The target was methylglyoxal synthase from Maridesulfovibrio salexigens.

Target sequence: MSKVKNIAVVAHDNCKKELLDFVDCNHNILSRHNLVATGTTGGLVEKMIMERVEQKADEGYEFKPVNRMKSGPLGGDQQLGAMISEGKIDVLIFFWDPMQPQPHDVDVKALLRLAVLYNIPTASNRSTAEFLISSPFFEGEFQRKETDFSSYTQRKL

Starting nanobody, numbered sequentially: QLQLVESGGGLVQAGGSMRLSCAASRNVDILSMGWHRQAPGKQRELVAKIYDGEAYYADSVKGRFTISRDNTKNTVYLQMNSLKVEDTAVYYCAAVTRTPRKFYWGQGTQVTVSS

Computed backbone of the complex, before any changes:
């Protein structure tokens, strides 16, 4: 059976337009899942999905809200990192700007490190996101291999 | 069950004004309220809405139409000024509740602009 997934969608300011276009092109798939987003990106994503659904919605049609975290500067990346470490994120889509490395490099590296640590399917650009969403595993059953931390958590100190 | 009760509409001369109103039948937390229209042979299109407290307008009505909301009555108003023959359509009230995110439509009201 397919499972409703928790999908984080995040973009740096210069990448928001590309992320929104990706969401728009894939709104049929994405609207079936729980979306998590930071800052104003969450509001824009929800508004876009709602506009696409309005074109064809019958009376009483129901859609999923976007879970809006704080903006990155106000702690949104930390909120998302906590969700990843708690097993609450199934897919991470994070379009970041490589041409402006100053404060955002730390935030990108921190989230990507956690995604690796917990083996979260991750797309950092449009091409990878397109491959990821077209996979039968995106909506289908997929047993993510969980990392065994017992050798670390049980180590003698 | 949420019901949207529309009022206003009718016949008006080009260049005239008209005000539509739409009230929700229950006092629920509404995320978005607004108006769509459908001219004969055309697809339904957004006219104006208030989404999470902010107003949005179709380009074709900017500067002529004003949407406002009375949250104490869960009522939305559309003030239509400088009406054109092209504004002739059935106008539908639409609302989305906050929890759950669910769409509701009014029955529609005819607006006819004569030259």
């Amino acid at each position: 059976m397919s499972k409703v997934k928790n999908i984080a969608v995040v973009a740096h300011d210069n990448c928001k337009k590309e992320l929104l276009d990706f969401v728009d092109c894939n709104h049929n798939i994405l609207s079936r899942h729980n979306l998590v987003a930071t800052g104003t990106t969450g509001g824009l994503v929800e508004k876009m999905i709602m506009e696409r659904v309005e074109q064809k919605a019958d009376e009483g049609y129901e859609f999923k809200p976007v879970n809006r975290m704080k903006s990155g500067p106000l702690g949104g990346d930390q909120q998302l990192g906590a969700m990843i470490s708690e097993g609450k994120i199934d897919v991470l889509i994070f379009f970041w700007d490589p041409m402006q490395p100053q404060p955002h490099d730390v935030d990108v590296k921190a989230l990507l490190r956690l995604a690796v640590l917990y083996n979260i399917p991750t797309a950092s650009n449009r091409s990878t996101a397109e491959f990821l969403i077209s996979s039968p595993f995106f909506e289908g059953e997929f047993q993510r291999k969980e990392t065994d931390f017992s050798s670390y958590t049980q180590r003698k100190l | 069950q949420l019901q949207l009760v529309e009022s206003g509409g009718g016949l008006v001369q080009a260049g005239g004004s008209m005000r539509l109103s739409c009230a929700a039948s229950r006092n629920v937390d509404i995320l978005s309220m607004g108006w769509h229209r459908q001219a004969p042979g055309k697809q339904r299109e957004l006219v104006a809405k208030i989404y999470d407290g902010e107003a949005y307008y179709a380009d074709s009505v900017k500067g002529r139409f004003t949407i406002s909301r009375d949250n104490t009555k869960n009522t939305v108003y559309l003030q239509m000024n400088s009406l054109k023959v092209e504004d002739t359509a059935v106008y539908y009230c639409a609302a989305v509740t906050r929890t759950p995110r669910k769409f509701y439509w009014g029955q529609g009201t005819q607006v006819t602009v004569s030259s």

All structures and effects described here came from a structure prediction model, and binding was never measured.

## Variant 1: K102->L

The mutation K102->L, in the binder's CDR3, greatly improved predicted binding. The lysine had rested against target G60 and E62 without forming a salt bridge, and leucine kept only the E62 contact. Elsewhere, binder L31 reached target M50, while binder K49 lost its salt bridge to target E51. These mixed changes did not readily explain so large a gain. The variant became the parent sequence.

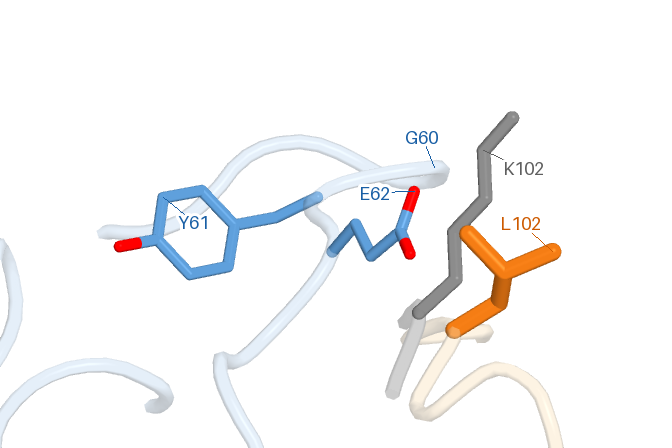
K102->L beside target G60, Y61 and E62, with the old side chain in gray, the new one in orange and target residues in blue. Here and below, any dashes link polar atoms that lie close in one sampled model; the text counts only contacts that most of the models share.

## Variant 2: L102->H

With L102->H at the same position, the nanobody was less likely to bind, by the model. Histidine stayed against target E62 and added a hydrogen bond to it, but binder H36 and R44 lost contacts with target E54 and Q55. A surface hydrogen bond competes with water and may have offered little in return. L102 was kept.

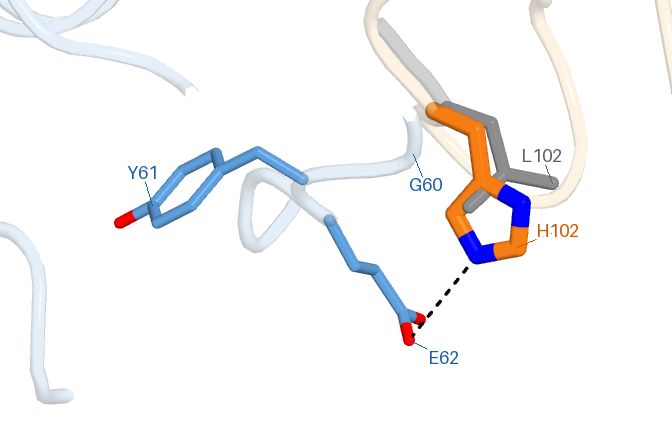
L102->H with target G60, Y61 and E62.

## Variant 3: R101->I + F103->L

The CDR3 pair R101->I + F103->L left predicted binding essentially unchanged. In a shifted pose, position 101 traded its salt bridge with target E46 for nonpolar contact with I49. Binder F103 had touched target E54, A57, D58 and Y61 and made backbone hydrogen bonds to G60 and Y61, whereas leucine touched only A57. A gain at one position may have cancelled a loss at the other. The pair was not adopted.

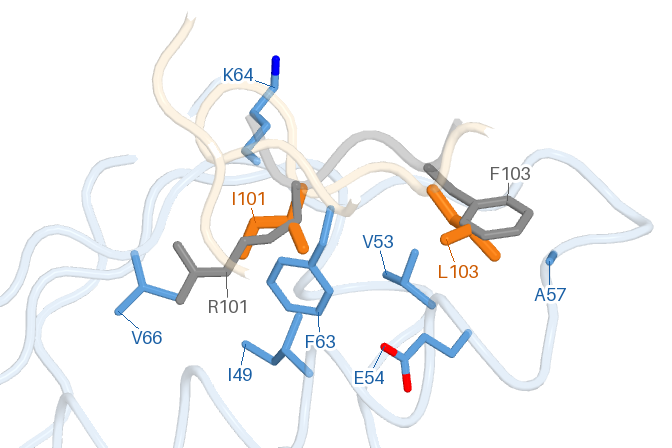
R101->I + F103->L near target I49, V53, A57 and F63, with the old binder laid onto the new pose.

## Variant 4: F103->Y

F103->Y was computed to be strongly unfavorable. Tyrosine preserved the backbone hydrogen bonds and most of the ring's contacts, losing only target D58, although several binder framework contacts also disappeared. The added hydroxyl may have been costly to bury, but the contacts did not account for the size of the drop. F103 stayed.

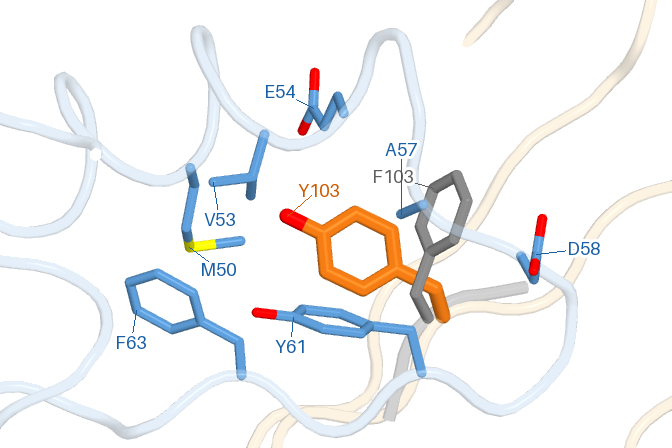
F103->Y among target V53, E54, A57, D58 and Y61.

## Variant 5: R101->I

On its own, R101->I improved predicted binding. Isoleucine retained arginine's contacts with target F63 and P65, including the backbone hydrogen bond to F63, and added I49 and M50. This hydrophobic patch plausibly suited a nonpolar side chain. As the pose shifted, binder R98 also took over the salt bridge to target E46. The result suggested that F103->L had masked a benefit in variant 3. I101 joined L102 in the parent sequence.

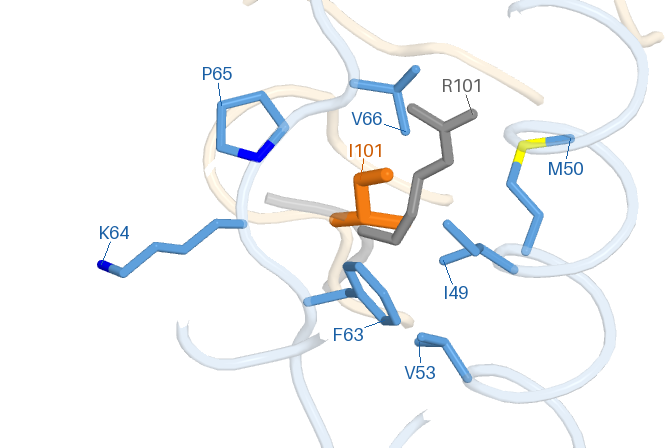
R101->I near target I49, M50, F63 and P65, with the old binder superimposed on the new pose.

## Variant 6: I101->Y

The model rated I101->Y about neutral. Tyrosine still lay against target I49, F63 and P65, and it added hydrogen bonds to E46 and the backbone of V66. However, target M50 lost contact with binder positions 32, 96 and 101, which perhaps offset those bonds. The parent sequence kept I101.

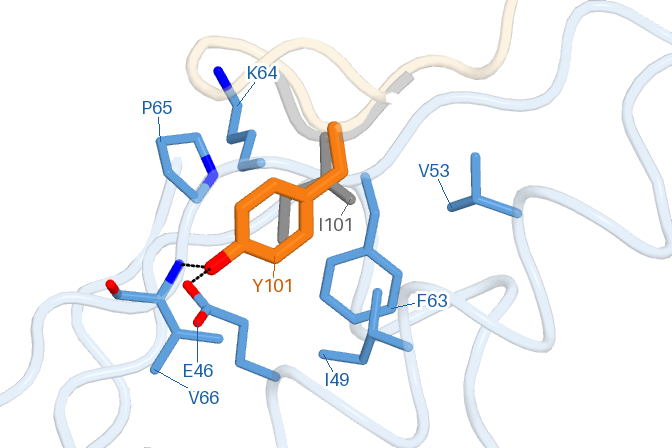
I101->Y with target E46, I49, F63, P65 and V66.

## Variant 7: Y51->L

Predicted binding was reduced by Y51->L in CDR2. Leucine covered target K47 and M50 as tyrosine had, but it could not donate the hydrogen bond to E46. Binder D52 also came close to that glutamate, bringing two negative charges together. Either change could have contributed, and Y51 was retained.

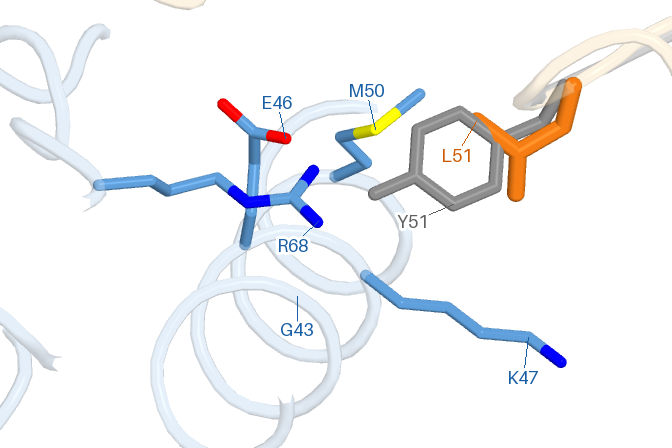
Y51->L facing target E46, K47 and M50.

## Variant 8: S32->M + V96->I

Combining S32->M in CDR1 with V96->I in CDR3 made no appreciable difference to predicted binding. Both original residues sat against M50 in the target's helix. Isoleucine held that contact, while the new methionine only grazed it, so the extra hydrophobic bulk found no new partner. Neither mutation was carried forward.

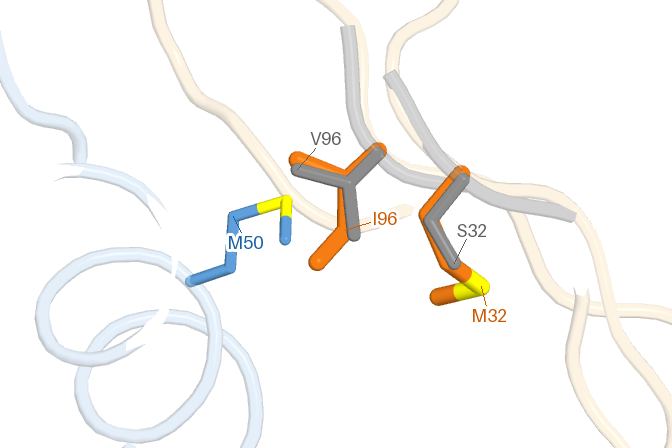
S32->M + V96->I around target M50.

## Variant 9: L102->W

L102->W made the nanobody less likely to bind, according to the model. Tryptophan added target Y61 to leucine's contacts with G60 and E62, but binder L31 lost target M50 and binder T99 lost target P65. Fitting the large ring against this loop may have disturbed packing elsewhere. The parent sequence stood.

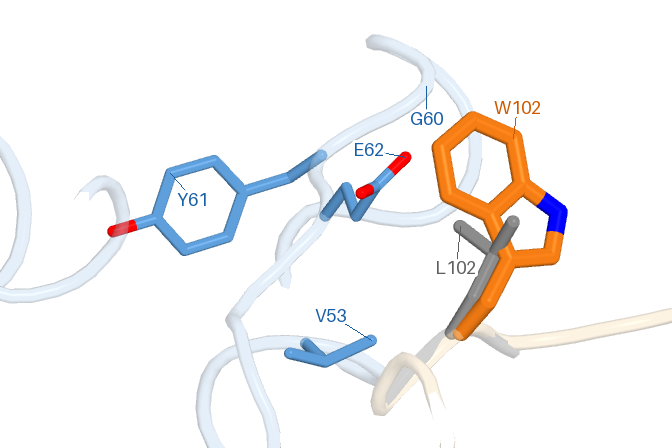
L102->W alongside target V53, G60, Y61 and E62.

## Variant 10: T99->N + L102->R

The CDR3 mutations T99->N + L102->R were computed to be favorable. Asparagine touched target P65 just as threonine had. Arginine kept leucine's contacts with target G60 and E62 and formed a salt bridge to E62, while binder I101 gained target V53. The salt bridge was a plausible contributor, but neither mutation was tested alone. Nor was positive charge a sufficient explanation, given the starting lysine's poor showing at 102. Both mutations entered the parent sequence.

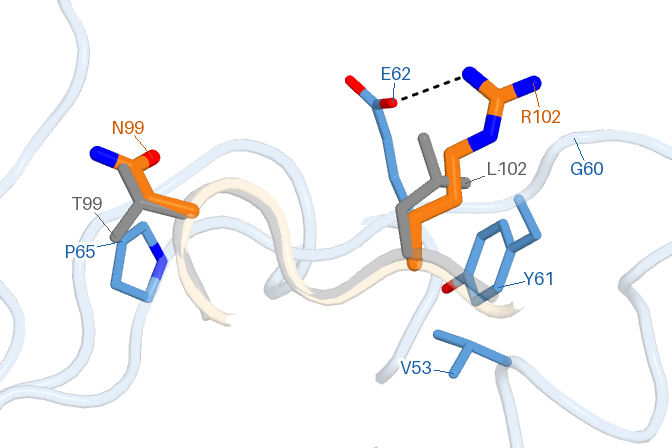
T99->N + L102->R with target G60, Y61, E62 and P65.

## Variant 11: A55->I

After A55->I in CDR2, predicted binding was about the same. Neither side chain made a lasting contact with the target. The binder's neighboring E54 gained a salt bridge to target K47, with no evident benefit, and A55 was kept.

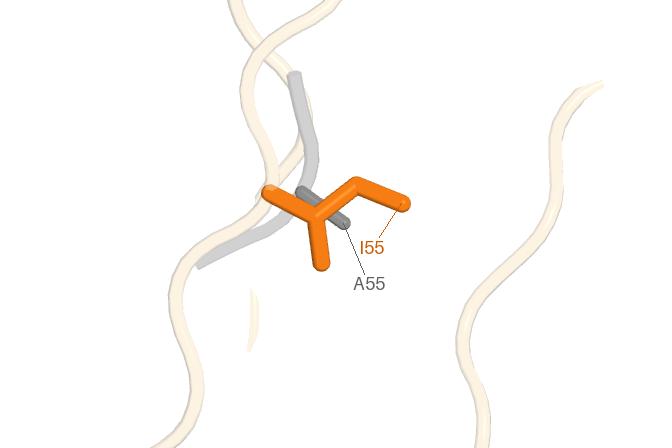
A55->I, with no target residue near enough to be drawn.

## Variant 12: R98->I + N99->V

R98->I + N99->V, both in CDR3, slightly reduced predicted binding. Valine preserved asparagine's contact with target P65, but position 98 exchanged its salt bridge to target E46 for a glancing touch on P65. Losing the charge pair seemed the likelier cause, although the two mutations were not separated. R98 and N99 remained.

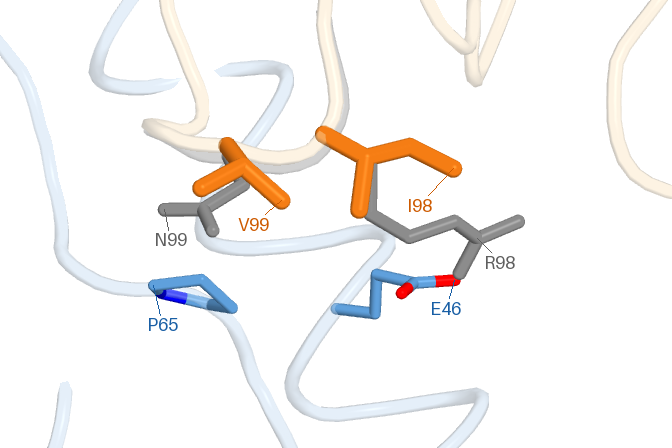
R98->I + N99->V near target E46 and P65.

## Variant 13: L31->G + F103->H

Pairing L31->G in CDR1 with F103->H in CDR3 was unfavorable in the model. Binder L31 had leaned on target E46 and M50, whereas glycine scarcely reached M50. Histidine kept the phenylalanine's contacts with target V53, E54 and A57, but set a more polar ring against a partly nonpolar surface. Lost packing, added polarity or both could have been responsible, and the pair was dropped.

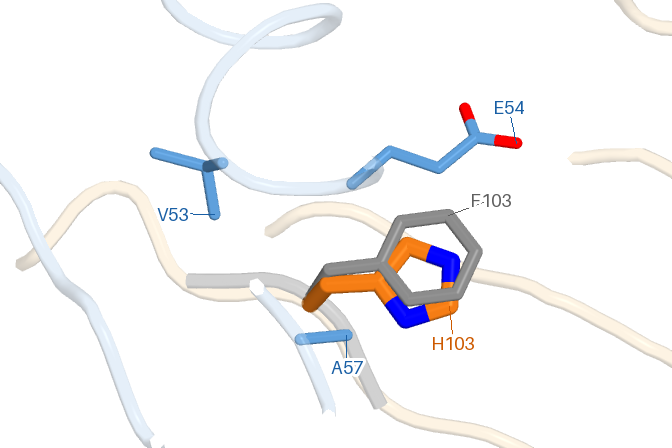
F103->H against target V53, E54 and A57.

## Variant 14: L31->R + P100->N

With L31->R + P100->N, the nanobody was much less likely to bind, by the model. Arginine kept contact with target M50 but lost E46, despite its complementary charge, and asparagine in CDR3 touched target E62 as proline had. Target E46 also lost its hydrogen bond from binder Y51 and its salt bridge with binder R98. A longer side chain at 31 or a more flexible loop at 100 might have disrupted this cluster. Neither mutation was kept.

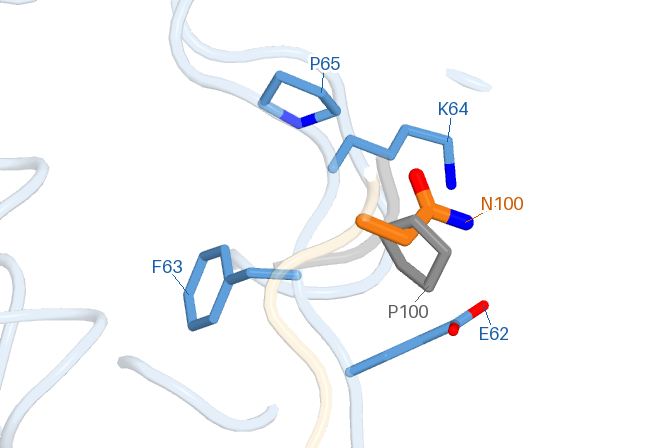
P100->N beside target E62, F63, K64 and P65.

## Variant 15: R102->K + F103->A

R102->K + F103->A in CDR3 was computed to be roughly neutral. Lysine stayed against target G60 and E62 but lacked arginine's salt bridge, and alanine kept target V53 and E54 while losing A57. New contacts from binder S32 to target M50 and from binder V96 to target E54 may have compensated. In this setting, neither that salt bridge nor the aromatic ring appeared essential. The parent sequence was retained.

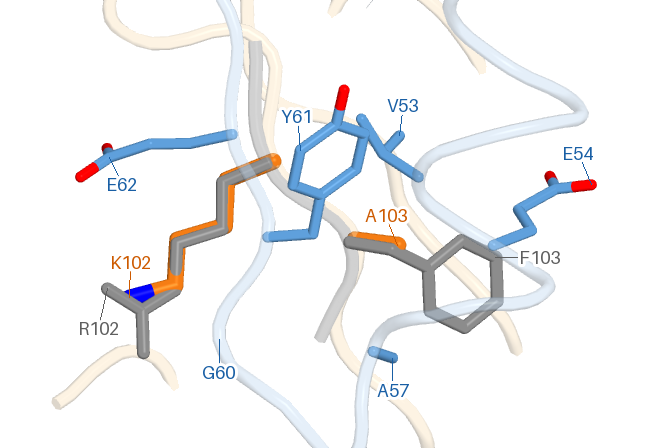
R102->K + F103->A with target V53, E54, A57, G60 and E62.

## The design and its target

The best design carried T99->N + R101->I + K102->R, and its predicted binding was greatly improved over the start, with a confidently modelled interface.

Final sequence: QLQLVESGGGLVQAGGSMRLSCAASRNVDILSMGWHRQAPGKQRELVAKIYDGEAYYADSVKGRFTISRDNTKNTVYLQMNSLKVEDTAVYYCAAVTRNPIRFYWGQGTQVTVSS

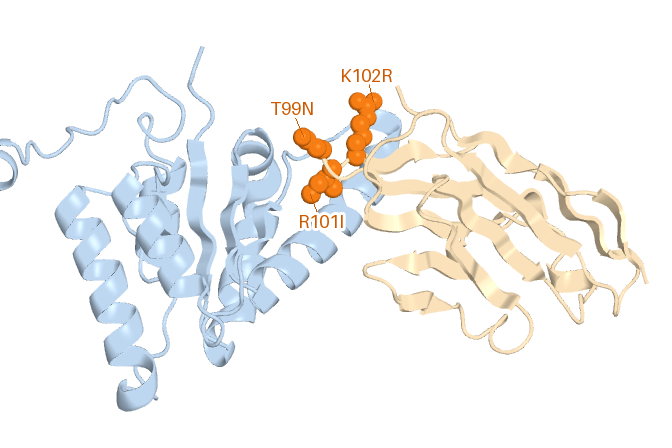
The whole final complex, with the target in pale blue, the binder in pale orange and side chains that differ from the start as orange spheres.

The predictions favored a binder that covered the nonpolar surface formed by target I49, M50, V53 and A57 in the helix and F63 and P65 in the adjoining loop. Binder position 101 sat between the two, hydrogen bonded to the backbone of F63, and was suited by isoleucine or, about equally, tyrosine. Binder L31 and V96 covered target M50. Position 103 appeared to prefer a nonpolar residue, with phenylalanine the safest choice, although alanine was tolerated alongside K102.

Around that surface, the model favored partners for the target's glutamates. Target E46 took a hydrogen bond from binder Y51 and a salt bridge from R98, and variants that broke either without replacement had reduced predicted binding. Opposite target E62, arginine at binder 102 did best when accompanied by N99, though leucine also served.

The predictions argued against histidine or tryptophan at binder 102, tyrosine at 103 and leucine at 51. On the weaker evidence of paired mutations, they also discouraged histidine at 103 and replacing L31 or P100. Extra hydrophobic bulk at 32, 55 and 96, where it reached no new target residue, brought no predicted gain.